Q: The target is an FAD-binding FR-type domain-containing protein from Gordonia.

Target: MAAIGSRLADIVSDLVLRNAEVRDVAPVAPGFVRVTLTSPGFSSSNWSPGMKLQLRAQRGGFQLRTYTPVSWDNDTASTQVIGWNADHGPGGRWFGEVAVGDVCEVFGPRRSLPLGDLADDAVFVGDETSIGLASAFHALRPHAFHVFESVDLAALTAALDALGLPAAQRVVVAKDDDRGALLGHLRDHAADIKDPFDIVVTGDVATVRAVRRSARELSARKVHGKAYWAKGRAGLD

Starting binder: SEEEALFDFLLEQGFYEALFLLLLVAMQDAEEEGADDEEEDEFQEVLFELAGANDRQFIRVIRRHPRILRRLIRAYPRVARRM

The two are predicted to dock like this:
């Protein structure tokens, strides 16, 4: 059965993935790396800020990690993603080992979150995998607040600084099992919002669920959630 | 039935992993056919529901999304032929 599953993964990969070449690798902050990818199909893409790309760093099995590109240029057929090299699994390993000239497989770009459909007031919630979308969200909403959870607060804080997200517009908290710290800060900020507001939440599926379950308590108009990864789920871990 | 054949295929291949892989094919097919943002959102909701579901719930999740189920039924034979 393992051999059959591997063959299925290879068949599906050949049907839906495209090859991309690494054109540039640049540090953004300690542990955070910006990678420029090129592929012929990127020149005719309909990518817009908030659309995602899923990266498969090596063949064998089917482990994809989701990133929101920070830029897309049809003229040069290129896009840039930022990843954390201390992140778990093949995503972290890939960003730790990647070199110019490497080839990877990608699924997308694909629609993810409708940043244009949000209420006038909105709050961003995310983790280390969310920084590309956070950059897009901040560009559209320069005064909106962000709540981040992390397993390395200093590393994520440095990456957010490098992306120009002002410290006054964000908080970074330690990730915990019940998301109590994240929800507590989110609740405190939400209490100060006078008008209807939306929440955008990405990253860990458990966090997306926790925020969705708390929507009524938070008095949010709507929660826009997209899971980027799920611990223990093949294809999303 | 076509639905039964799909679920039999999924059971043979390790249900969750095979379902995830077929969903990628179905999403690609839908994009190529010009599916709207609502259909893409529905694919993402199915993935979200499956991530939190246990093995007993997978069929029920898919059946709540008949548009996505039809996409899977259409996609599965093309994948199965290449096996």
């Amino acid at each position: 059965m393992a051999a059959i599953g591997s063959r299925l993964a290879d068949i599906v990969s050949d049907l839906v993935l495209r090859n991309a070449e690494v054109r540039d690798v640049a540090p953004v902050a300690p542990g955070f790396v910006r990678v420029t990818l090129t592929s012929p199909g990127f020149s005719s893409s309909n990518w817009s800020p908030g659309m995602k790309l899923q990266l498969r760093a090596q063949r064998g099995g089917f482990q994809l990690r989701t990133y929101t590109p920070v830029s897309w240029d049809n003229d040069t057929a290129s896009t840039q993603v930022i990843g954390w090299n201390a992140d778990h699994g093949p995503g972290g390993r890939w960003f730790g080992e990647v070199a110019v000239g490497d080839v990877c497989e990608v699924f997308g770009p694909r629609r993810s979150l409708p940043l244009g459909d949000l209420a006038d007031d909105a709050v961003f919630v995310g983790d280390e995998t969310s920084i590309g979308l956070a950059s897009a969200f901040h560009a559209l909403r320069p005064h909106a607040f962000h709540v981040f959870e992390s397993v390395d607060l200093a590393a994520l804080t440095a990456a957010l600084d490098a992306l120009g997200l002002p410290a006054a517009q964000r908080v970074v908290v330690a990730k915990d099992d019940d998301r109590g710290a994240l929800l507590g800060h989110l609740r405190d900020h939400a209490a100060d919002i006078k008008d209807p507001f939306d929440i955008v939440v990405t990253g860990d599926v458990a966090t997306v669920r926790a925020v969705r379950r708390s929507a009524r308590e938070l008095s949010a108009r709507k929660v826009h959630g997209k899971a980027y990864w799920a611990k223990g789920r093949a294809g999303l871990d | 039935s076509e639905e039964e054949a799909l679920f039999d295929f999924l059971l043979e291949q390790g249900f969750y992993e095979a379902l995830f892989l077929l969903l990628l094919v179905a999403m690609q097919d839908a994009e190529e056919e010009g599916a709207d943002d609502e259909e893409e959102d529905e694919f993402q909701e199915v993935l979200f529901e499956l991530a939190g579901a246990n093995d007993r719930q997978f069929i029920r999740v898919i059946r709540r999304h008949p548009r996505i189920l039809r996409r899977l039924i259409r996609a599965y034979p093309r994948v199965a032929r290449r096996m």

How does this design sit?

A: Binder helix 2 lays F20, L21, L24 and V25 across a hydrophobic patch that includes target V12, V16, F62 and F107. Acidic residues on helix 3 pair with target R111, R212 and K226. All structures and binding effects here are computed, with nothing measured.

Q: What happens with D to L at position 37 and L to F at position 50 in the binder?

A: Predicted binding is reduced. Both sit on helix 3: F50 reaches target F62, but L37 cannot keep the salt bridge to target R111. The binder also shifts, taking its L21 and L24 off target F62.

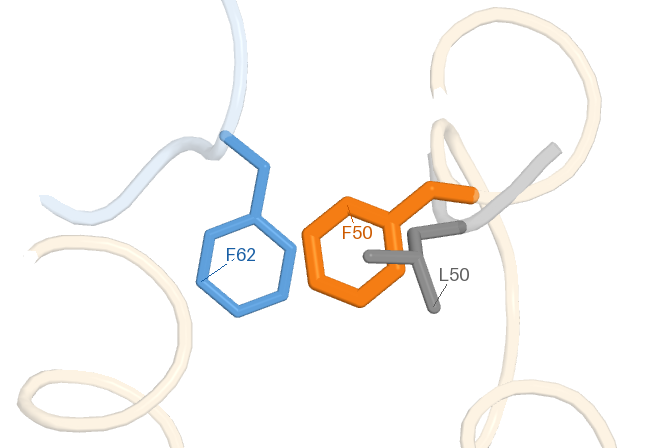
L to F at position 50 near target F62, with the old side chain gray, the new orange and the target blue. Only one of the repeated predictions is pictured each time, with dashes for its possible hydrogen bonds; the text counts only contacts that most of the models share.

Q: And V to L at position 25 with A to D at position 51?

A: This variant comes out ahead in the prediction and becomes the baseline. The longer L25 keeps target V12 and V16 and adds target L15. Loop residue D51 hydrogen-bonds to target Q63, where alanine only grazed the surface. Either edit, or the accompanying shift in pose, could be responsible.

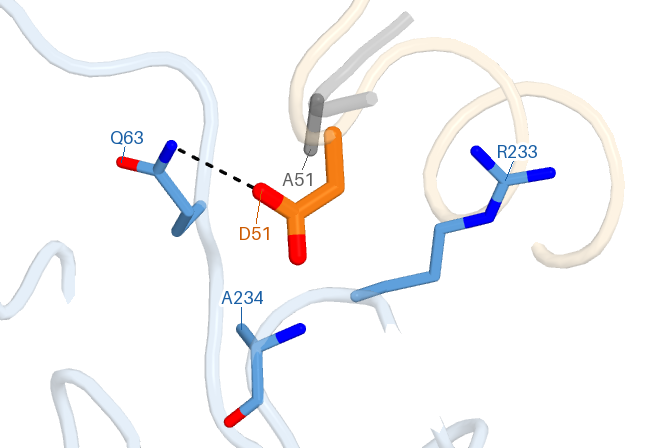
A to D at position 51, with target Q63, R233 and A234.

Q: What about L to E at position 24 and E to R at position 49?

A: Predicted affinity decreases sharply, and the binder has no reliable placement. L24 lies against target V16 and F107, where burying a charge is probably costly, though the charge reversal near target R233 may contribute.

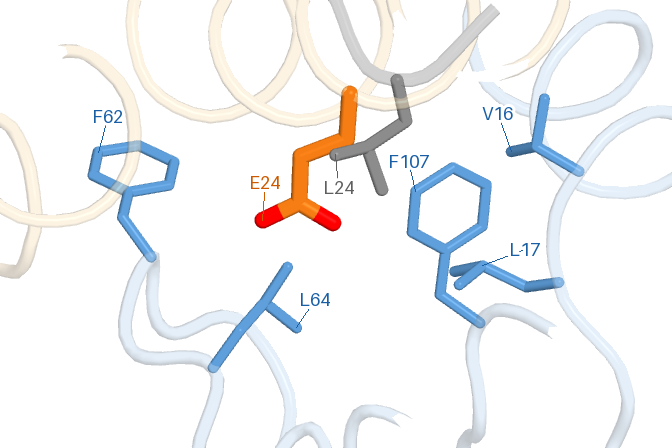
L to E at position 24, overlaid on the baseline pose, with target V16, L17 and F107.

Q: A to E at position 35, plus D to E at position 51?

A: Predicted binding is essentially unchanged, so neither is kept. Loop position 35 stays peripheral, and E51 still hydrogen-bonds with target Q63, now through backbone.

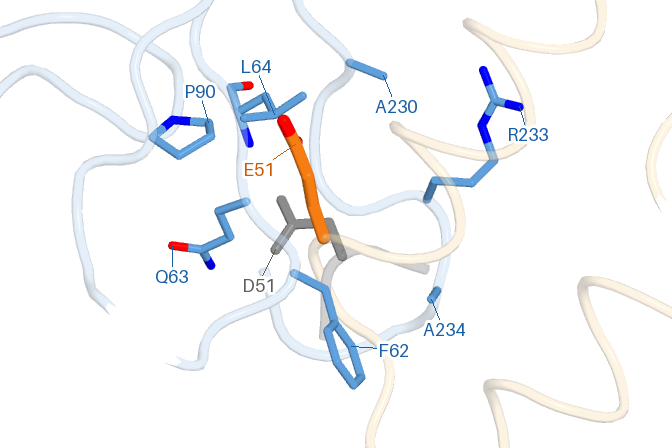
D to E at position 51, with target F62, Q63 and L64.

Q: How do L to M at position 25 and M to Q at position 83 fare?

A: The modelled interaction gets weaker. M25 keeps the same neighbours, but the polar Q83 at the binder's end retains only target I11, losing target I4, L8 and a backbone hydrogen bond to target R7. That loss is the likelier cause.

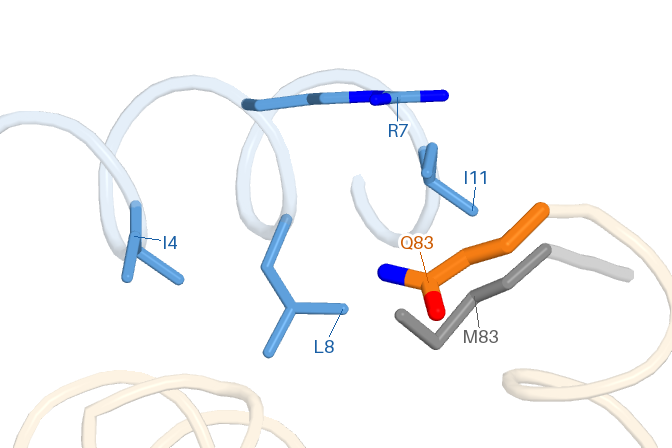
M to Q at position 83, with target I4, R7, L8 and I11.

Q: F to N at position 15, with P to A at position 77?

A: Predicted binding is improved, and both edits join the baseline. Loop residue N15 stays against target G5 and hydrogen-bonds to its backbone, which a phenyl ring cannot do. Position 77 makes no lasting target contact, though removing proline may steady helix 5.

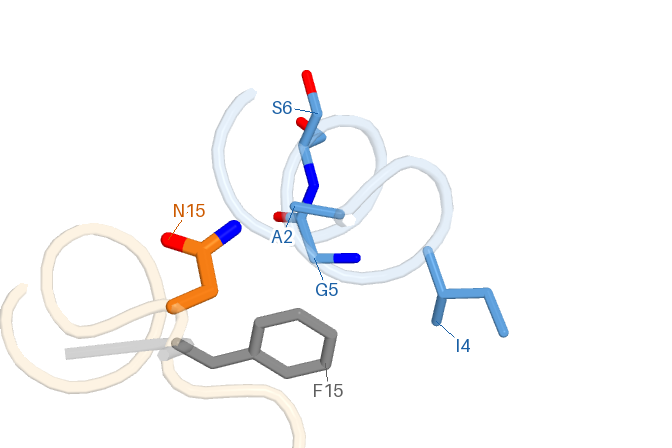
F to N at position 15, with target I4, G5 and S6.

Q: What of F to Y at position 20 and A to F at position 53?

A: The pair is expected to hurt. Y20 keeps target F62 and L64 but leaves target R56, while the bulky F53 finds no stable partner. Binder N15 also loses its hydrogen bond.

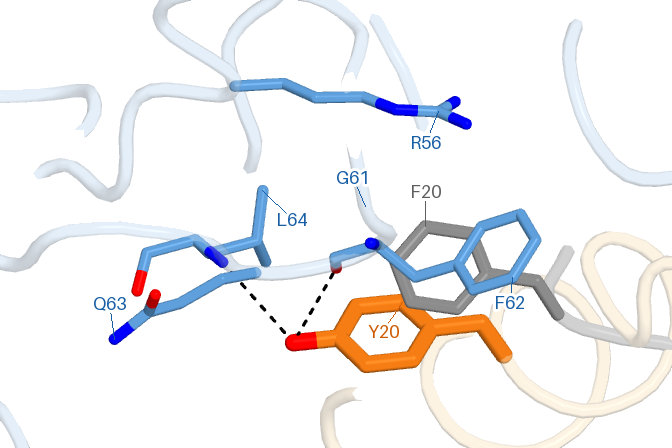
F to Y at position 20, with target R56, F62 and L64.

Q: L to P at position 24 and R to K at position 64?

A: This comes out behind in the prediction. P24 trades target V16 and L17 for target L64, and proline probably strains helix 2. Binder position 64, on helix 4, stays at the fringe.

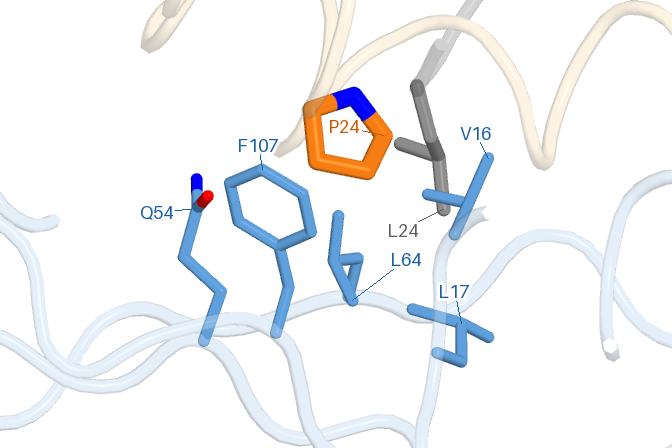
L to P at position 24, with target V16, L17, L64 and F107.

Q: And L to M at position 21 with L to F at position 24?

A: Predicted binding is greatly reduced. M21 loses target A9 and S13. F24 adds target L64, yet further along the helix, binder M27 leaves target R110 and binder Q28 loses its hydrogen bond to target L15. The ring may be too bulky to let the helix settle.

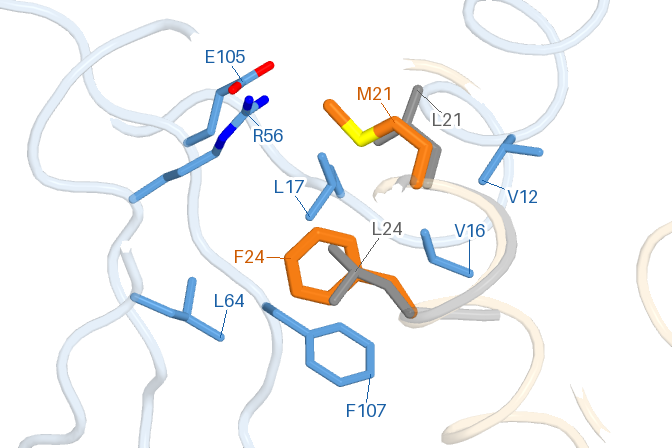
L to M at position 21 and L to F at position 24, with target V12, V16, L17 and F107.

Q: What if L to M at position 21 comes with E to L at position 17?

A: Predicted affinity decreases. The new leucine touches target A9 but gives up glutamate's salt bridge to target R56, and M21 again misses target S13.

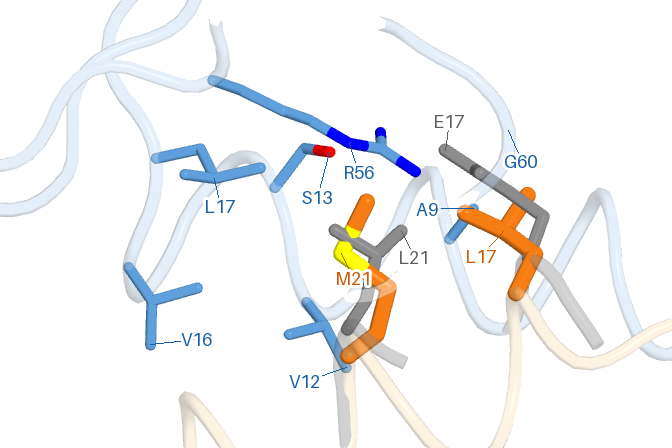
L to M at position 21 and E to L at position 17, with target A9, S13 and R56.

Q: F to W at position 20, plus R to Y at position 64?

A: Predicted binding is about the same, and the baseline stands. W20 keeps phenylalanine's partners and hydrogen-bonds to the backbone of target F62, while Y64 stays clear of the target. Packing lost at binder L24, L47 and E49 may offset the new bond.

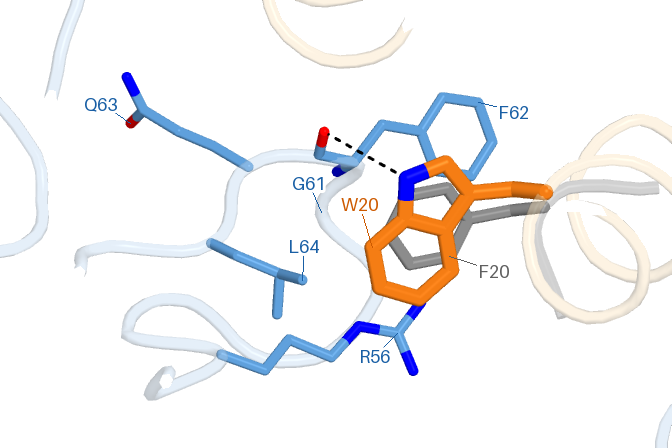
F to W at position 20, with target R56, F62 and L64.

Q: How about E to L at position 49 and R to Q at position 64?

A: Predicted affinity holds roughly level, so neither carries forward. L49 forfeits a salt bridge to target R233, and Q64 has no steady partner. That bridge may be worth little, or a regained hydrogen bond from binder D51 to target Q63 may compensate.

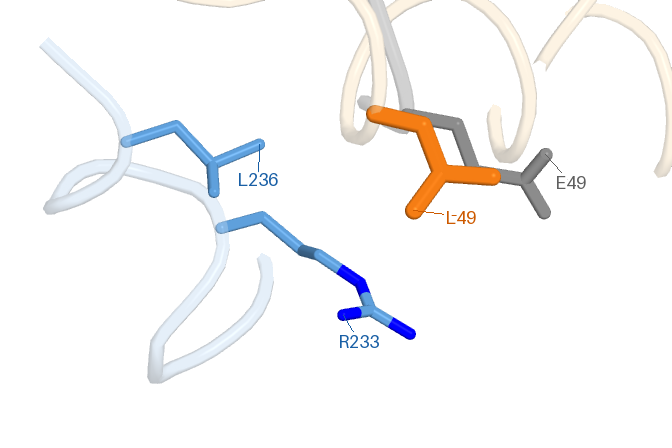
E to L at position 49, with target R233 and L236.

Q: L to W at position 22 and L to V at position 24?

A: The modelled interaction gets much weaker. W22 adds target L8, but binder A18 loses that same residue and binder N15 leaves target G5, suggesting crowding. V24, shorter and less suited to a helix, swaps target L17 for target L64.

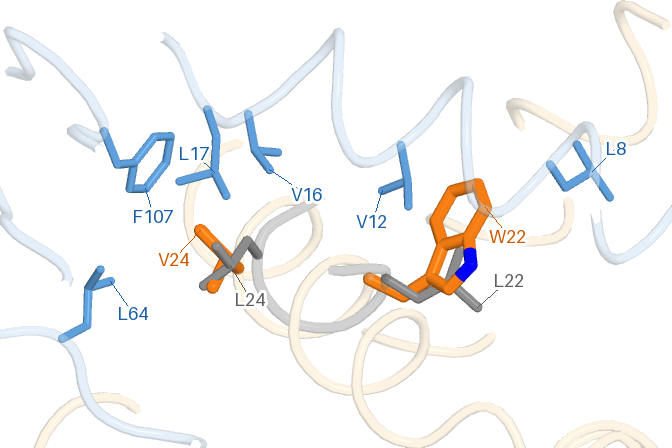
L to W at position 22 and L to V at position 24, with target L8, V12, L17 and L64.

Q: And E to R at position 2 with E to D at position 31?

A: Predicted affinity increases, making this the baseline. Position 2, on helix 1, is off the interface. The shorter D31 keeps the salt bridge to target R110 but drops glutamate's contacts with target R111. The contacts do not explain the gain.

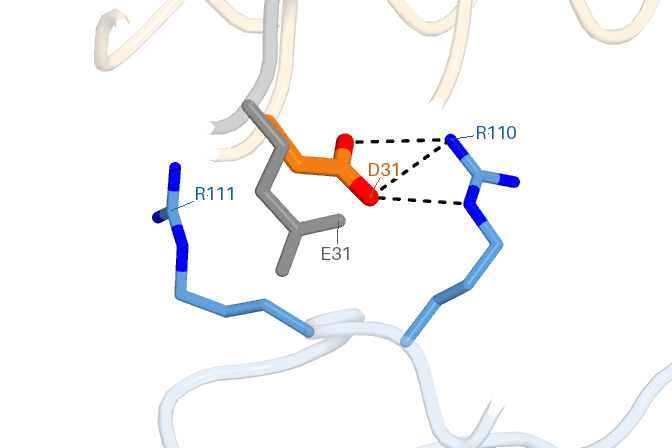
E to D at position 31, with target R110 and R111.

Q: E to R at position 12, with Y to P at position 16?

A: Together they are expected to hurt. Position 12 has no stable target contact, and P16 still meets target F62. Binder E45 and E49 lose their bridges to target R233, so the effect may be indirect.

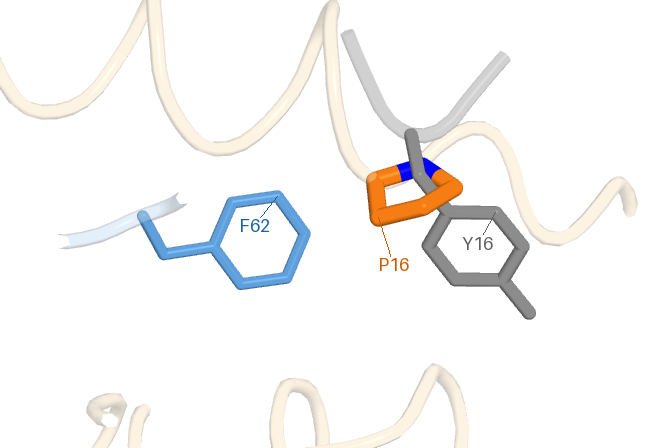
Y to P at position 16, with target F62.

Q: What about L to A at position 24 and D to S at position 51?

A: Predicted binding is reduced. The small A24 no longer reaches target L17. The neutral S51 stays beside target Q63 but lacks the baseline's salt bridge to target R65 and backbone hydrogen bond to target G235.

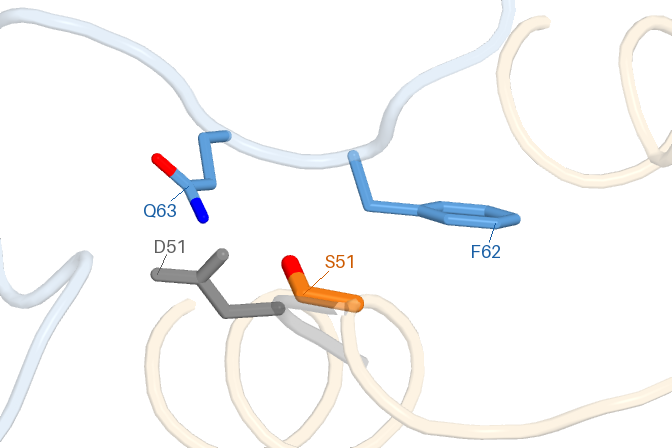
D to S at position 51, with target F62 and Q63.

Q: F to G at position 20 and L to E at position 21?

A: This variant comes out far behind in the prediction. Glycine removes the ring that rests on target R56, F62 and L64, and may loosen helix 2. E21 takes over the bridge to target R56 from binder E17, but brings a charge beside the nonpolar target A9 and V12.

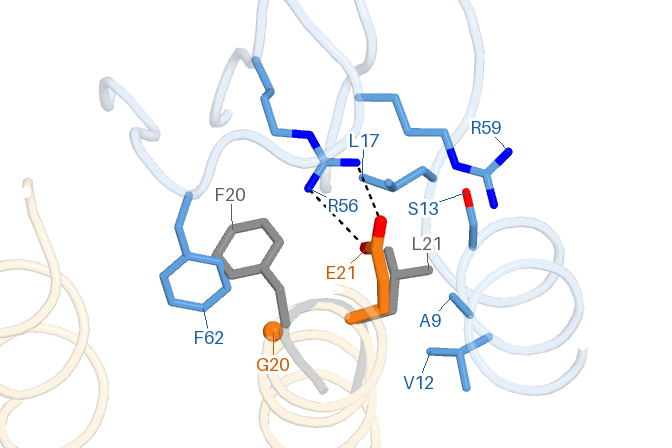
F to G at position 20 and L to E at position 21, with target A9, V12, R56 and F62.

Q: Q to L at position 44, plus E to I at position 49?

A: The modelled interaction gets weaker. L44 settles against target A227, while I49 loses target R233 and L236. Since the variant with leucine at position 49 holds level, the missing salt bridge alone is an unlikely explanation.

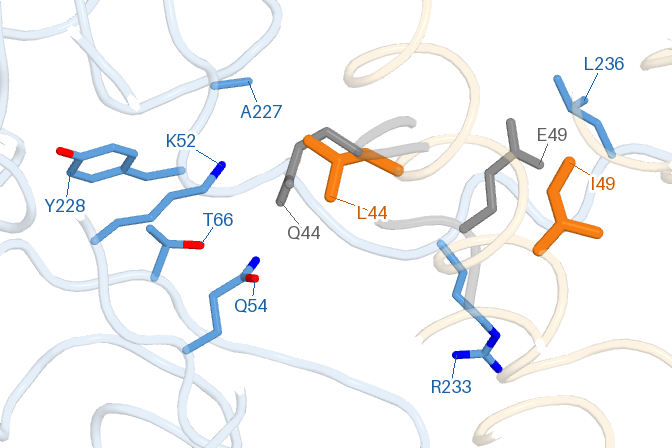
Q to L at position 44 and E to I at position 49, with target A227, R233 and L236.

Q: Which design is best overall?

A: The one combining E to R at position 2, F to N at position 15, V to L at position 25, E to D at position 31, A to D at position 51 and P to A at position 77. Its predicted binding is greatly improved over the start, with a confidently modelled interface.

Final binder: SREEALFDFLLEQGNYEALFLLLLLAMQDADEEGADDEEEDEFQEVLFELDGANDRQFIRVIRRHPRILRRLIRAYARVARRM

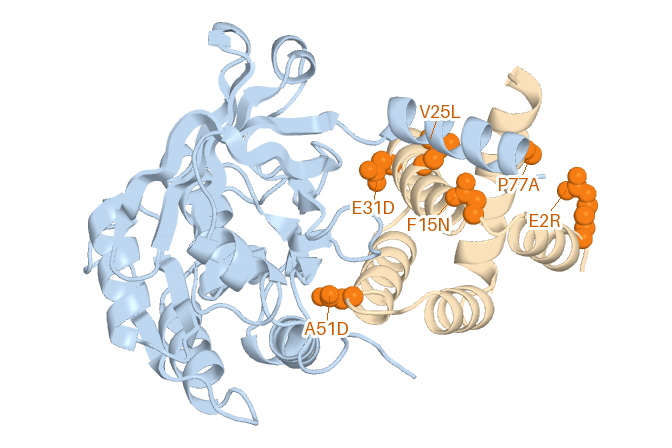
The final complex, with the target pale blue, the binder pale orange and the changed side chains as orange spheres.

Q: What does this target want from a binder?

A: The predictions favor a hydrophobic face on helix 2: an aromatic ring at position 20 against target F62 and L64, and leucines at 21, 24 and 25 covering target V12, V16, L17 and F107. Methionine at 83 extends that cover to target L8 and I11.

Around this core, they favor asparagine at 15 for the backbone of target G5, and acids at 17, 31 and 51 for target R56, R110 and R65 respectively. Binder position 64 appears tolerant.

Because the edits come in pairs, these individual preferences are inferences. Still, every variant replacing binder L24 falls behind, and the predictions also argue against charge in the hydrophobic face, extra bulk at 22 and proline in helix 2.